# A minibinder for very short patch repair endonuclease

The target is a bacterial very short patch repair endonuclease.

Target sequence: MTDVVSSEKRSQMMSGIRSKNTGPEMIVRRELHARGFRYRLHAKELPGKPDLVFPRYRCVVMVHGCFWHGHDCHLFKLPGTRVDFWLAKINRNRQRDIEVREALQAQSWRVLEVWECDLRASKKFGYIPLVDRIENWICAEGT

Starting binder sequence: WNDFFFSEDSLFLVDFMNGAAQMFADGIKEENEKLSDEELLKELKDFLREVGRQQGFSKELIERFLEEN

A model of the two together, with the target as the first chain:
Amino acid sequence: MTDVVSSEKRSQMMSGIRSKNTGPEMIVRRELHARGFRYRLHAKELPGKPDLVFPRYRCVVMVHGCFWHGHDCHLFKLPGTRVDFWLAKINRNRQRDIEVREALQAQSWRVLEVWECDLRASKKFGYIPLVDRIENWICAEGT
Amino acid sequence: WNDFFFSEDSLFLVDFMNGAAQMFADGIKEENEKLSDEELLKELKDFLREVGRQQGFSKELIERFLEEN
């Protein structure tokens, strides 16, 4: 039996899987743009193709899903099945995050990691407290 | 009617579910599992229900995602 119908649903699900333009990333982009920030996206010439690049401030902002990056918070729990597989995938992501941060810093970029749990907690306040902290962090080195 | 307040919750849900589905698909390929398409879909949905609840998404929101996708 061909997998035509299941394949179309499967392809639809897979096409939404992205390391870029994630839902949390889009929120951060929207809020910072509304505050007058302009940035480059996913610069291919930089280690890790950071989500947001602010050349004026020599910094990057990375928006992380807590599950995918193994963040020590309430959003990270291993699934009950195939635990070794999931742990291996998440640990690989954690190691890559370290390598990317170090590579960016070696090129004199400041790196801010924005976590999904903070975004979700800030939603009830219109994201204002979180975006204020991001803005202050971006601008602090320009004084 | 296009009230999307839960649509920002849906953004977190959809982003998470797409990533989880990819990891599930990668795991199936690596384990060389011999499941029918129907069995795979059922196991995928069961997996997404489990991890979605672990992320704090409501059962209603998860089931709407599964029914629409």
């Amino acid at each position: 039996m061909t997998d035509v119908v299941s394949s179309e649903k499967r392809s639809q699900m897979m096409s939404g899987i992205r390391s870029k333009n994630t839902g949390p990333e889009m929120i951060v982009r929207r809020e910072l743009h509304a505050r007058g920030f302009r940035y480059r996206l996913h610069a291919k010439e930089l280690p890790g193709k950071p989500d947001l690049v602010f050349p004026r401030y020599r910094c990057v902002v990375m928006v992380h899903g807590c599950f995918w990056h193994g963040h020590d918070c309430h959003l990270f729990k291993l699934p009950g099945t195939r635990v070794d597989f999931w742990l291996a995938k998440i640990n690989r992501n954690r190691q890559r995050d370290i390598e990317v941060r170090e590579a960016l810093q070696a090129q004199s970029w400041r790196v801010l990691e924005v976590w999904e749990c903070d975004l979700r907690a800030s939603k009830k306040f219109g994201y204002i407290p979180l975006v204020d902290r991001i803005e202050n962090w971006i601008c602090a080195e320009g004084t | 009617w296009n009230d999307f307040f839960f649509s920002e919750d849906s953004l977190f849900l959809v982003d998470f579910m797409n990533g989880a589905a990819q990891m599930f698909a990668d795991g199936i390929k690596e384990e060389n599992e011999k499941l029918s398409d129907e069995e795979l879909l059922k196991e995928l949905k069961d997996f997404l229900r489990e991890v979605g609840r672990q992320q704090g998404f409501s059962k209603e929101l998860i089931e709407r995602f599964l029914e629409e996708n």

All structures and binding effects described here are computed predictions, and none has been measured.

## The binder's helices and connecting loop

Trial 1 makes the replacement Glu33Asp in the binder, and the predicted interaction with the target is essentially unaffected. The starting design has no reliable binding position, so there are no earlier contacts to compare. Asp33, in the loop between the helices, keeps the negative charge on a shorter side chain and finds no lasting partner. The starting sequence remains the working design.

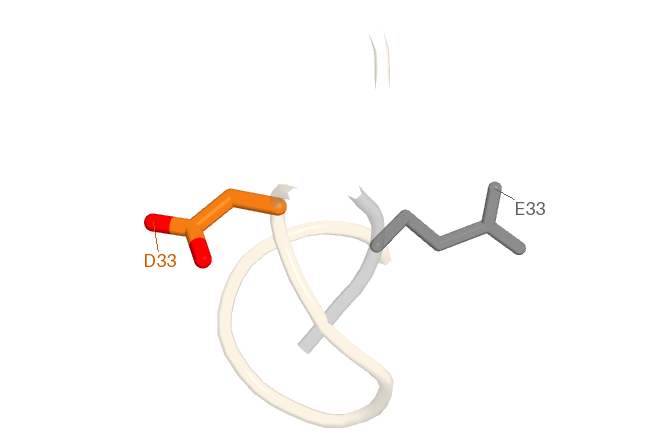
Glu33Asp, with the old binder laid onto the new pose, the old side chain in gray and the new in orange; target residues, blue in the close-ups, are too distant to appear here. Each close-up shows one of several predicted models, with close polar atoms joined by dashes; the text goes by what most predictions agree on, which may be fewer bonds.

Trial 2 introduces Asp15Gln in the first helix, which is expected to leave the complex about as it was. The side chain grows longer and loses its charge, but neither version docks convincingly, so little can be learned about this position. Asp15 stays.

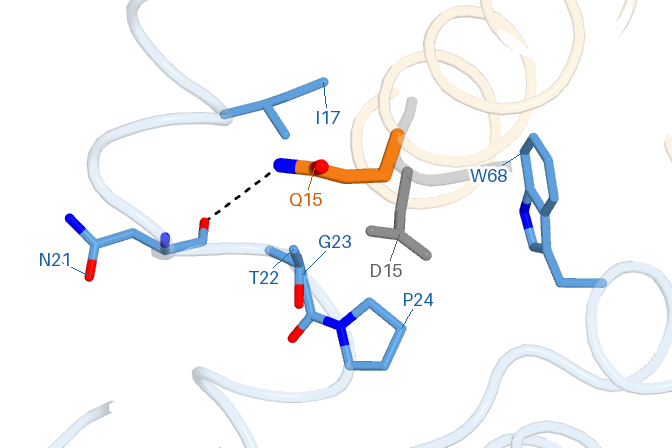
Asp15Gln, shown with target residues including Thr22, Gly23, Pro24 and Trp68.

In trial 3, Phe12Trp and Phe47Tyr together are predicted to reduce affinity. The former enlarges a ring on the first helix, and the latter adds a hydroxyl to a ring on the second. With the binder's placement uncertain both before and after, contacts cannot explain the decline or assign it to either replacement. Both are dropped.

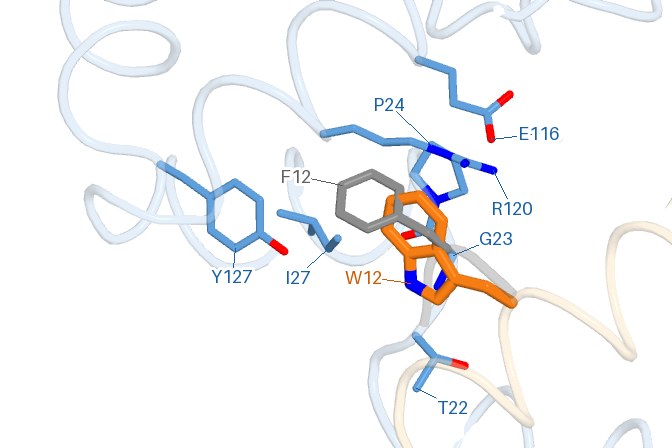
Phe12Trp, shown with target residues including Pro24, Ile27, Glu116 and Arg120.

Trial 4 pairs Phe12Leu with Gln22Lys, and the variant should bind about as well as the working design. Leu12 only grazes the target's Gly23 and Pro24, while the new positive charge at Lys22 has no consistent partner. So light a touch apparently does little to anchor the binder, and neither replacement is kept.

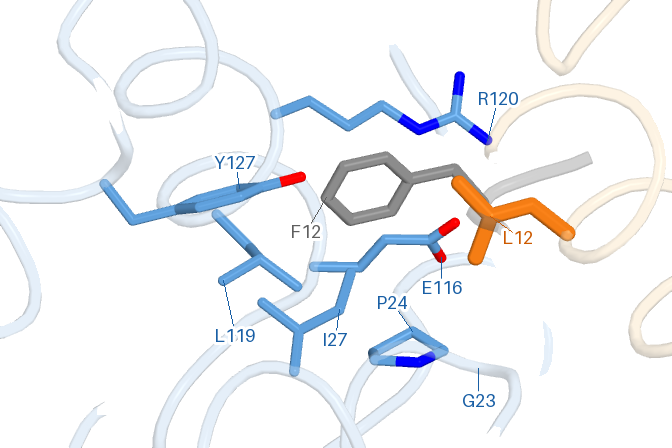
Phe12Leu, shown with target residues including Gly23, Pro24, Ile27 and Arg120.

## The near end of the first helix

With Glu8Asp, in trial 5, the predicted interaction benefits. Where the Glu8 design had no settled position, this one docks in a defined way. Asp8 forms a salt bridge with the target's Arg30, hydrogen-bonds to Tyr127, and lies against Ile27, Lys123 and Tyr127.

Both side chains are acidic, so charge alone cannot account for the gain. Aspartate is one methylene shorter and less flexible, which plausibly holds its carboxylate where the arginine and the tyrosine hydroxyl can both engage it. This variant becomes the working design.

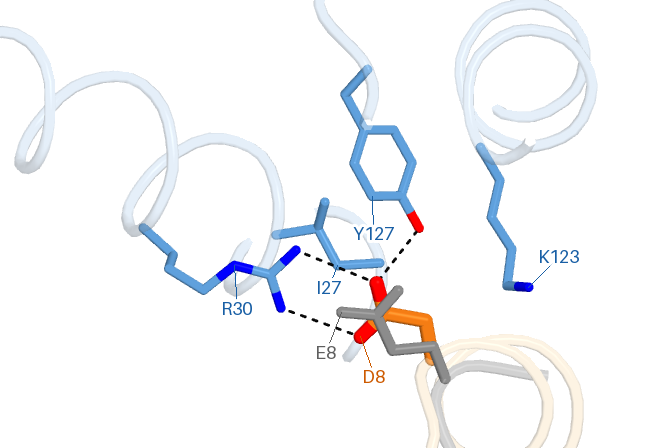
Glu8Asp, shown with the target's Ile27, Arg30, Lys123 and Tyr127.

Trial 6 combines Leu11Phe and Phe16Ala, which are expected to weaken the complex. In the working design, Leu11 rests on the target's Ile27, and Phe16 packs against the aromatic pair Phe67 and Trp68. After the replacements, the binder can no longer be placed with confidence. Cutting Phe16 back to a methyl group probably gives up useful nonpolar packing, but a ring at position 11 could also crowd the interface. The trial cannot separate these effects, and both replacements are discarded.

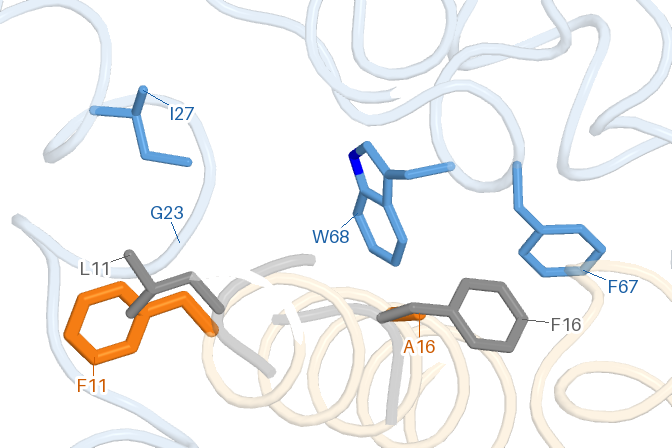
Leu11Phe and Phe16Ala, shown with the target's Gly23, Ile27, Phe67 and Trp68.

Leu11Met, in trial 7, is modelled as an affinity-neutral change. The longer, more flexible methionine keeps leucine's contact with the target's Ile27 and also reaches Gly23 and Met26. Touching more of the surface brings no clear advantage, perhaps because a flexible chain loses more freedom on binding. Leu11 is retained.

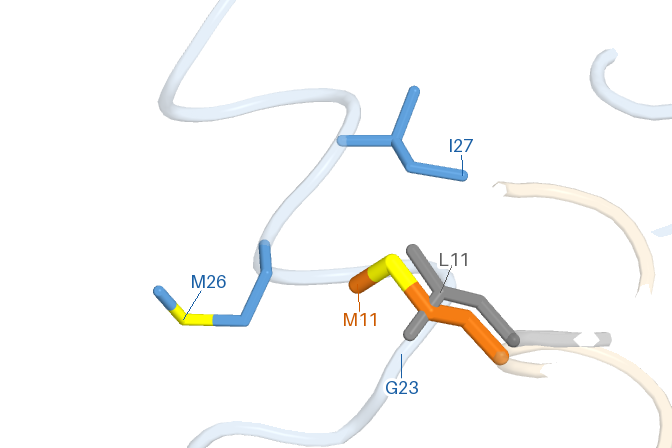
Leu11Met, shown with the target's Gly23, Met26 and Ile27.

Trial 8 brings together Phe12Ile and Asp15Ser, and the variant is predicted to come out ahead of the working design. Phe12 spreads over the target's Pro24, Ile27, Glu116, Leu119 and Arg120, whereas the compact Ile12 keeps Pro24, Ile27 and Arg120. Asp15 lies against Thr22 and Pro24, while Ser15 instead hydrogen-bonds to the backbone of Gly23.

Elsewhere, the binder's Gln22 picks up the target's Met13. The binder's Asp8, Leu11 and Asn18 lose touch with Lys123, Ile27 and Ile17, respectively. Smaller side chains may let the helix sit more comfortably, and serine offers a hydrogen bond without bringing a charge into the interface. The credit belongs to the pair, and both are carried forward.

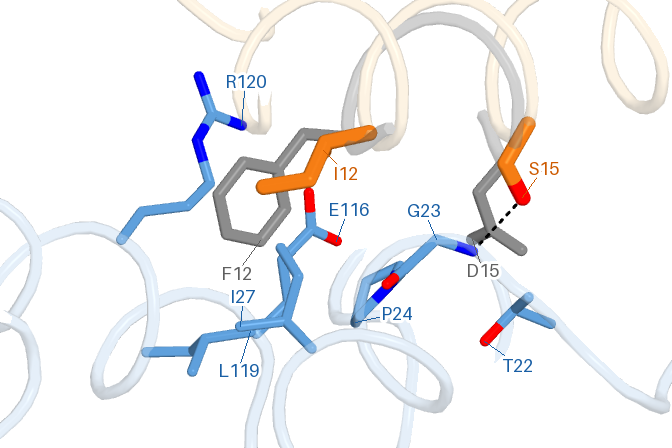
Phe12Ile and Asp15Ser, shown with target residues including Thr22, Gly23, Pro24, Ile27 and Arg120.

With Asp8Pro, in trial 9, the predicted interaction suffers severely. Proline still touches the target's Tyr127, but the hydrogen bond to it disappears, as do the salt bridge with Arg30 and the packing on Ile27. The binder's Leu11 also leaves the target's Gly23, and Gln22 leaves Met13. Proline has no side-chain charge or hydrogen-bonding group, and its ring constrains the backbone. The loss suggests that this site depends on a well-placed carboxylate, and Asp8 stays.

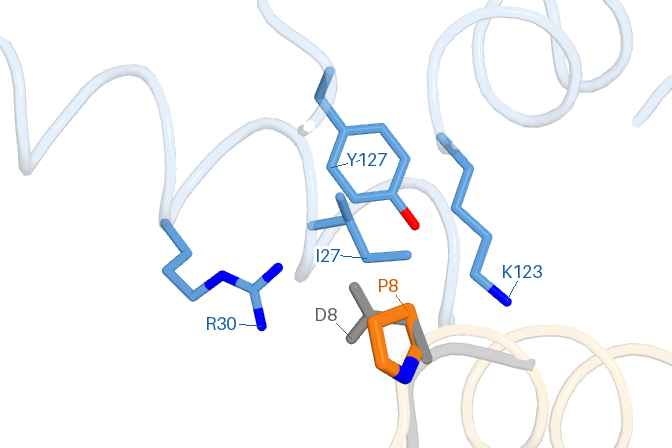
Asp8Pro, shown with the target's Ile27, Arg30, Lys123 and Tyr127.

## The middle of the first helix

In trial 10, Met23Ser is expected to strengthen the complex. The binder's Met23 packs against the target's Trp68, Phe85, Trp86 and Lys89, and serine keeps all of these except Phe85. Nearby, the binder's Ala20 comes to rest on Trp68. Farther away, Gln22 loses the target's Met13, Gln54 loses its hydrogen bond to the Leu78 backbone, and Gln55 stops packing on Leu75.

Methionine might seem the natural partner for an aromatic patch, but the new Ala20 contact suggests that a shorter side chain lets the helix itself approach more closely. Ser23 joins the working design.

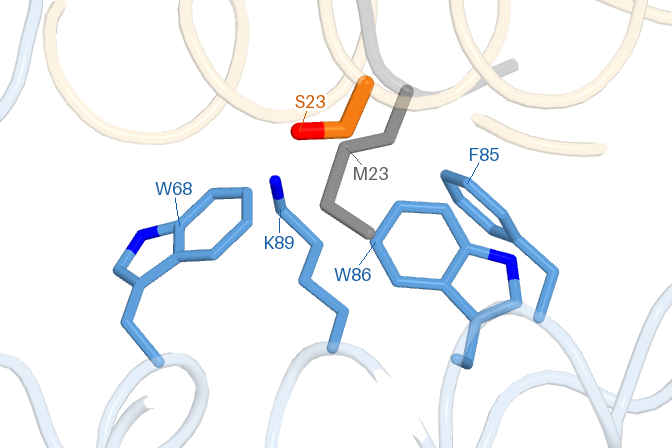
Met23Ser, shown with the target's Trp68, Phe85, Trp86 and Lys89.

Ser23Val, in trial 11, is computed to be neutral for affinity. Valine keeps the contacts with the target's Trp68, Trp86 and Lys89 and regains Phe85, while the binder shifts its position. Since a small nonpolar residue does about as well as a small polar one, the earlier gain probably reflects size more than the hydroxyl. Ser23 remains.

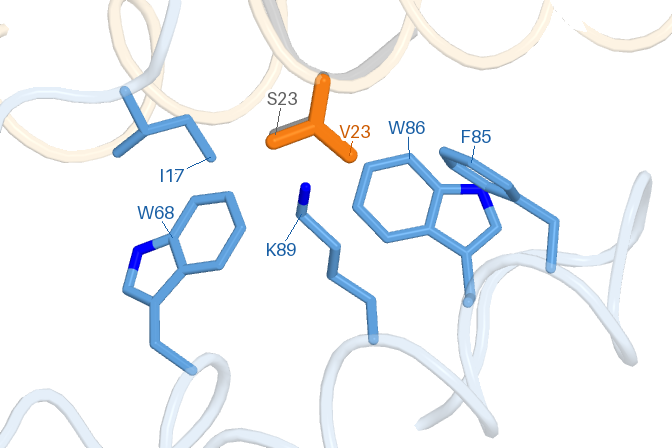
Ser23Val, shown with the target's Ile17, Trp68, Phe85, Trp86 and Lys89.

Trial 12 tests Phe24Leu, which should finish level with the working design in predicted binding. Phe24 only brushes the target's Trp86, whereas leucine packs against it. The binder moves, however, and its Glu30 loses contact with the target's Phe85. The gain and loss may cancel, and Phe24 is kept.

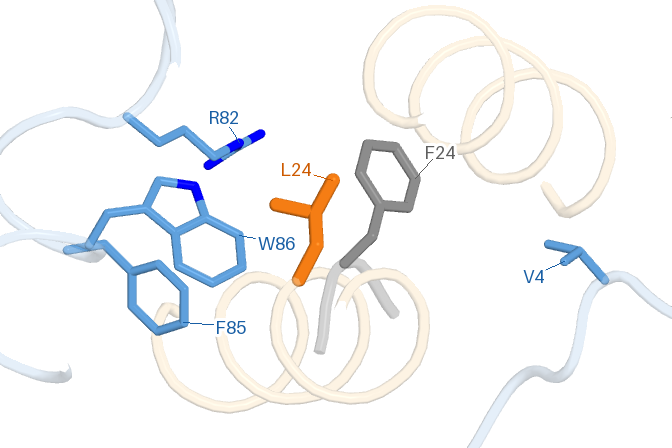
Phe24Leu, shown with the target's Val4, Arg82, Phe85 and Trp86.

With Ser15Gln, in trial 13, the modelled interaction suffers greatly. Ser15 sits against the target's Thr22 and hydrogen-bonds to the Gly23 backbone, but with glutamine the binder has no dependable docking position. Glutamine can also form hydrogen bonds, so the likely problem is its length, this close to the target's main chain. Its neutral showing in trial 2 came in a design that had no defined fit to lose. Ser15 stays.

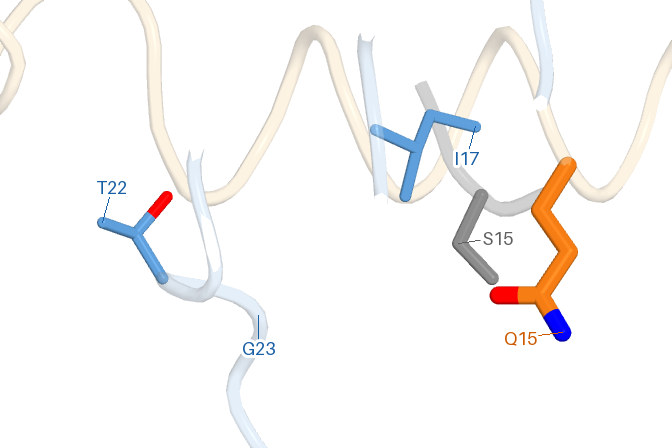
Ser15Gln, shown with the target's Ile17, Thr22 and Gly23.

## Positions facing the target's Lys89, Lys77 and Trp68

Trial 14 combines Asp26Glu and Gln54Asn, which are expected to strengthen the complex. On the first helix, Asp26 hardly reaches the target's Phe85, whereas Glu26 packs on that ring and forms a salt bridge with Lys89. On the second helix, Asn54 lies against the target's Lys77, just as Gln54 does.

The extra reach of glutamate is the more visible explanation, although neither replacement is tested alone. Lengthening an acid here and shortening one at position 8 both accompany gains, which suggests that each must match the distance to its partner. Both replacements enter the working design.

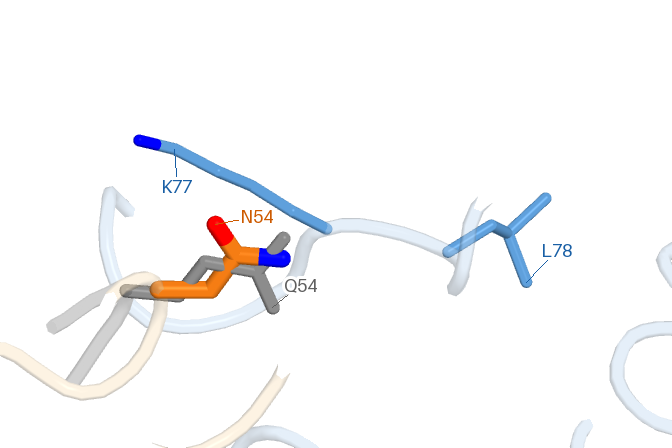
Gln54Asn, shown with the target's Lys77 and Leu78.

In trial 15, Ser7Thr with Gly19Glu is predicted to be affinity-neutral. Position 7, in a loop before the first helix, makes no persistent contact with either side chain. Gly19 skims the target's Trp68, and glutamate packs against it but gains no salt bridge. The added packing may be offset by the cost of placing a charge beside the ring. Neither replacement is adopted.

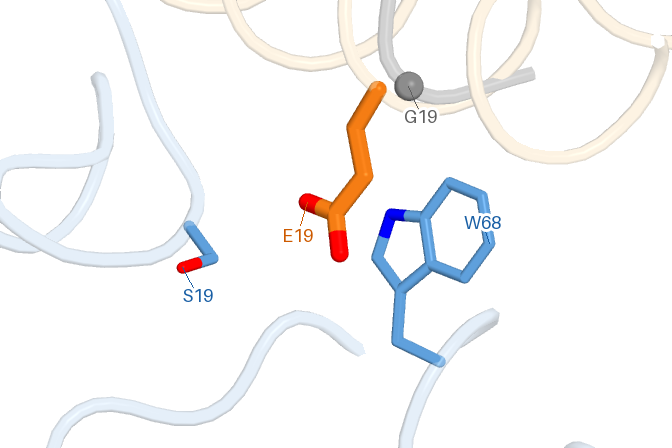
Gly19Glu, shown with the target's Ser19 and Trp68.

Trial 16 pairs Gly19Glu with Ile28Val, and predicted binding should be on a par with the working design. Glu19 again lies against the target's Trp68. Meanwhile, shortening Ile28 on the first helix reduces its packing on the target's Arg82 to a glancing touch. These effects could balance, though the previous trial suggests that both may simply be small. The working design is unchanged.

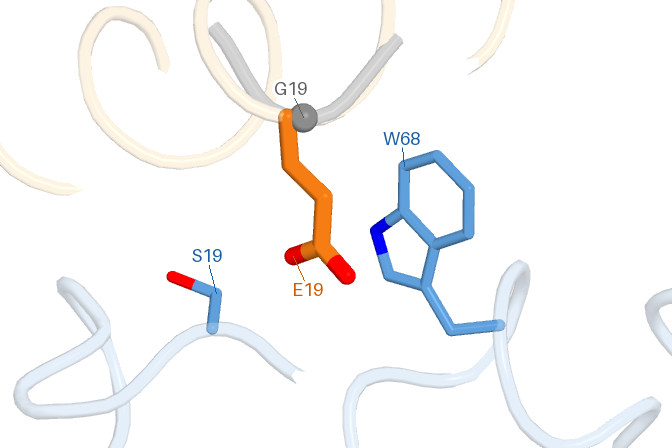
Gly19Glu, shown with the target's Ser19 and Trp68.

## The assembled interface

The best design is the one from trial 14, carrying Glu8Asp, Phe12Ile, Asp15Ser, Met23Ser, Asp26Glu and Gln54Asn. It is predicted to bind far better than the starting design, through a confidently modelled interface.

Final binder sequence: WNDFFFSDDSLILVSFMNGAAQSFAEGIKEENEKLSDEELLKELKDFLREVGRNQGFSKELIERFLEEN

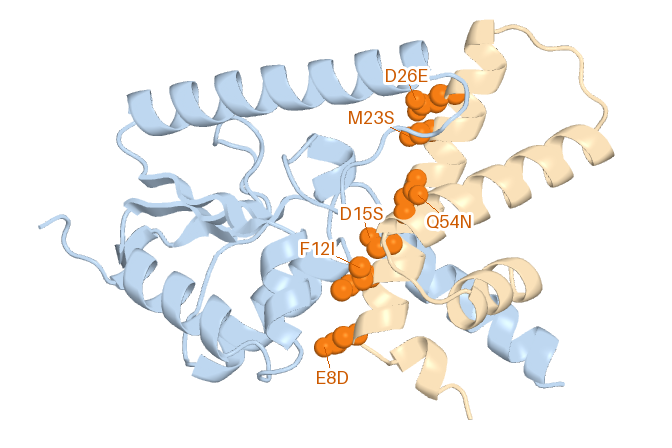
The whole final complex, with the target in pale blue, the binder in pale orange, and side chains that differ from the start as orange spheres.

## What the target asks of a binder

The predictions favor a first helix with acids of suitable length toward either end: Asp8 for the target's Arg30 and Tyr127, and Glu26 for Phe85 and Lys89. Between them, they favor small residues where the helix runs close to the target, with serine at 15 against the Gly23 backbone and serine or valine at 23 against Trp68 and Trp86. Nonpolar packing comes from Ile12, on the target's Pro24, Ile27 and Arg120, and from Phe16, on Phe67 and Trp68. The evidence for positions 12, 16 and 26 comes only from paired replacements.

Other contacts appear in the final model without an isolated test of their value. The binder's Asp9 pairs with the target's Lys123, and Glu31, Glu33 and Glu43 form salt bridges with Arg82. On the second helix, Phe47, Glu50 and Val51 cover the target's Pro79, while Glu50 and Gln55 hydrogen-bond to the backbone at Gly80 and Leu75.

The predictions argue against proline at 8, glutamine at 15, methionine at 23, and the combination of phenylalanine at 11 with alanine at 16. Extra packing at 11, 19 or 24 brings no clear predicted reward. Overall, they favor side chains sized to the available space, with polar groups that just reach their partners.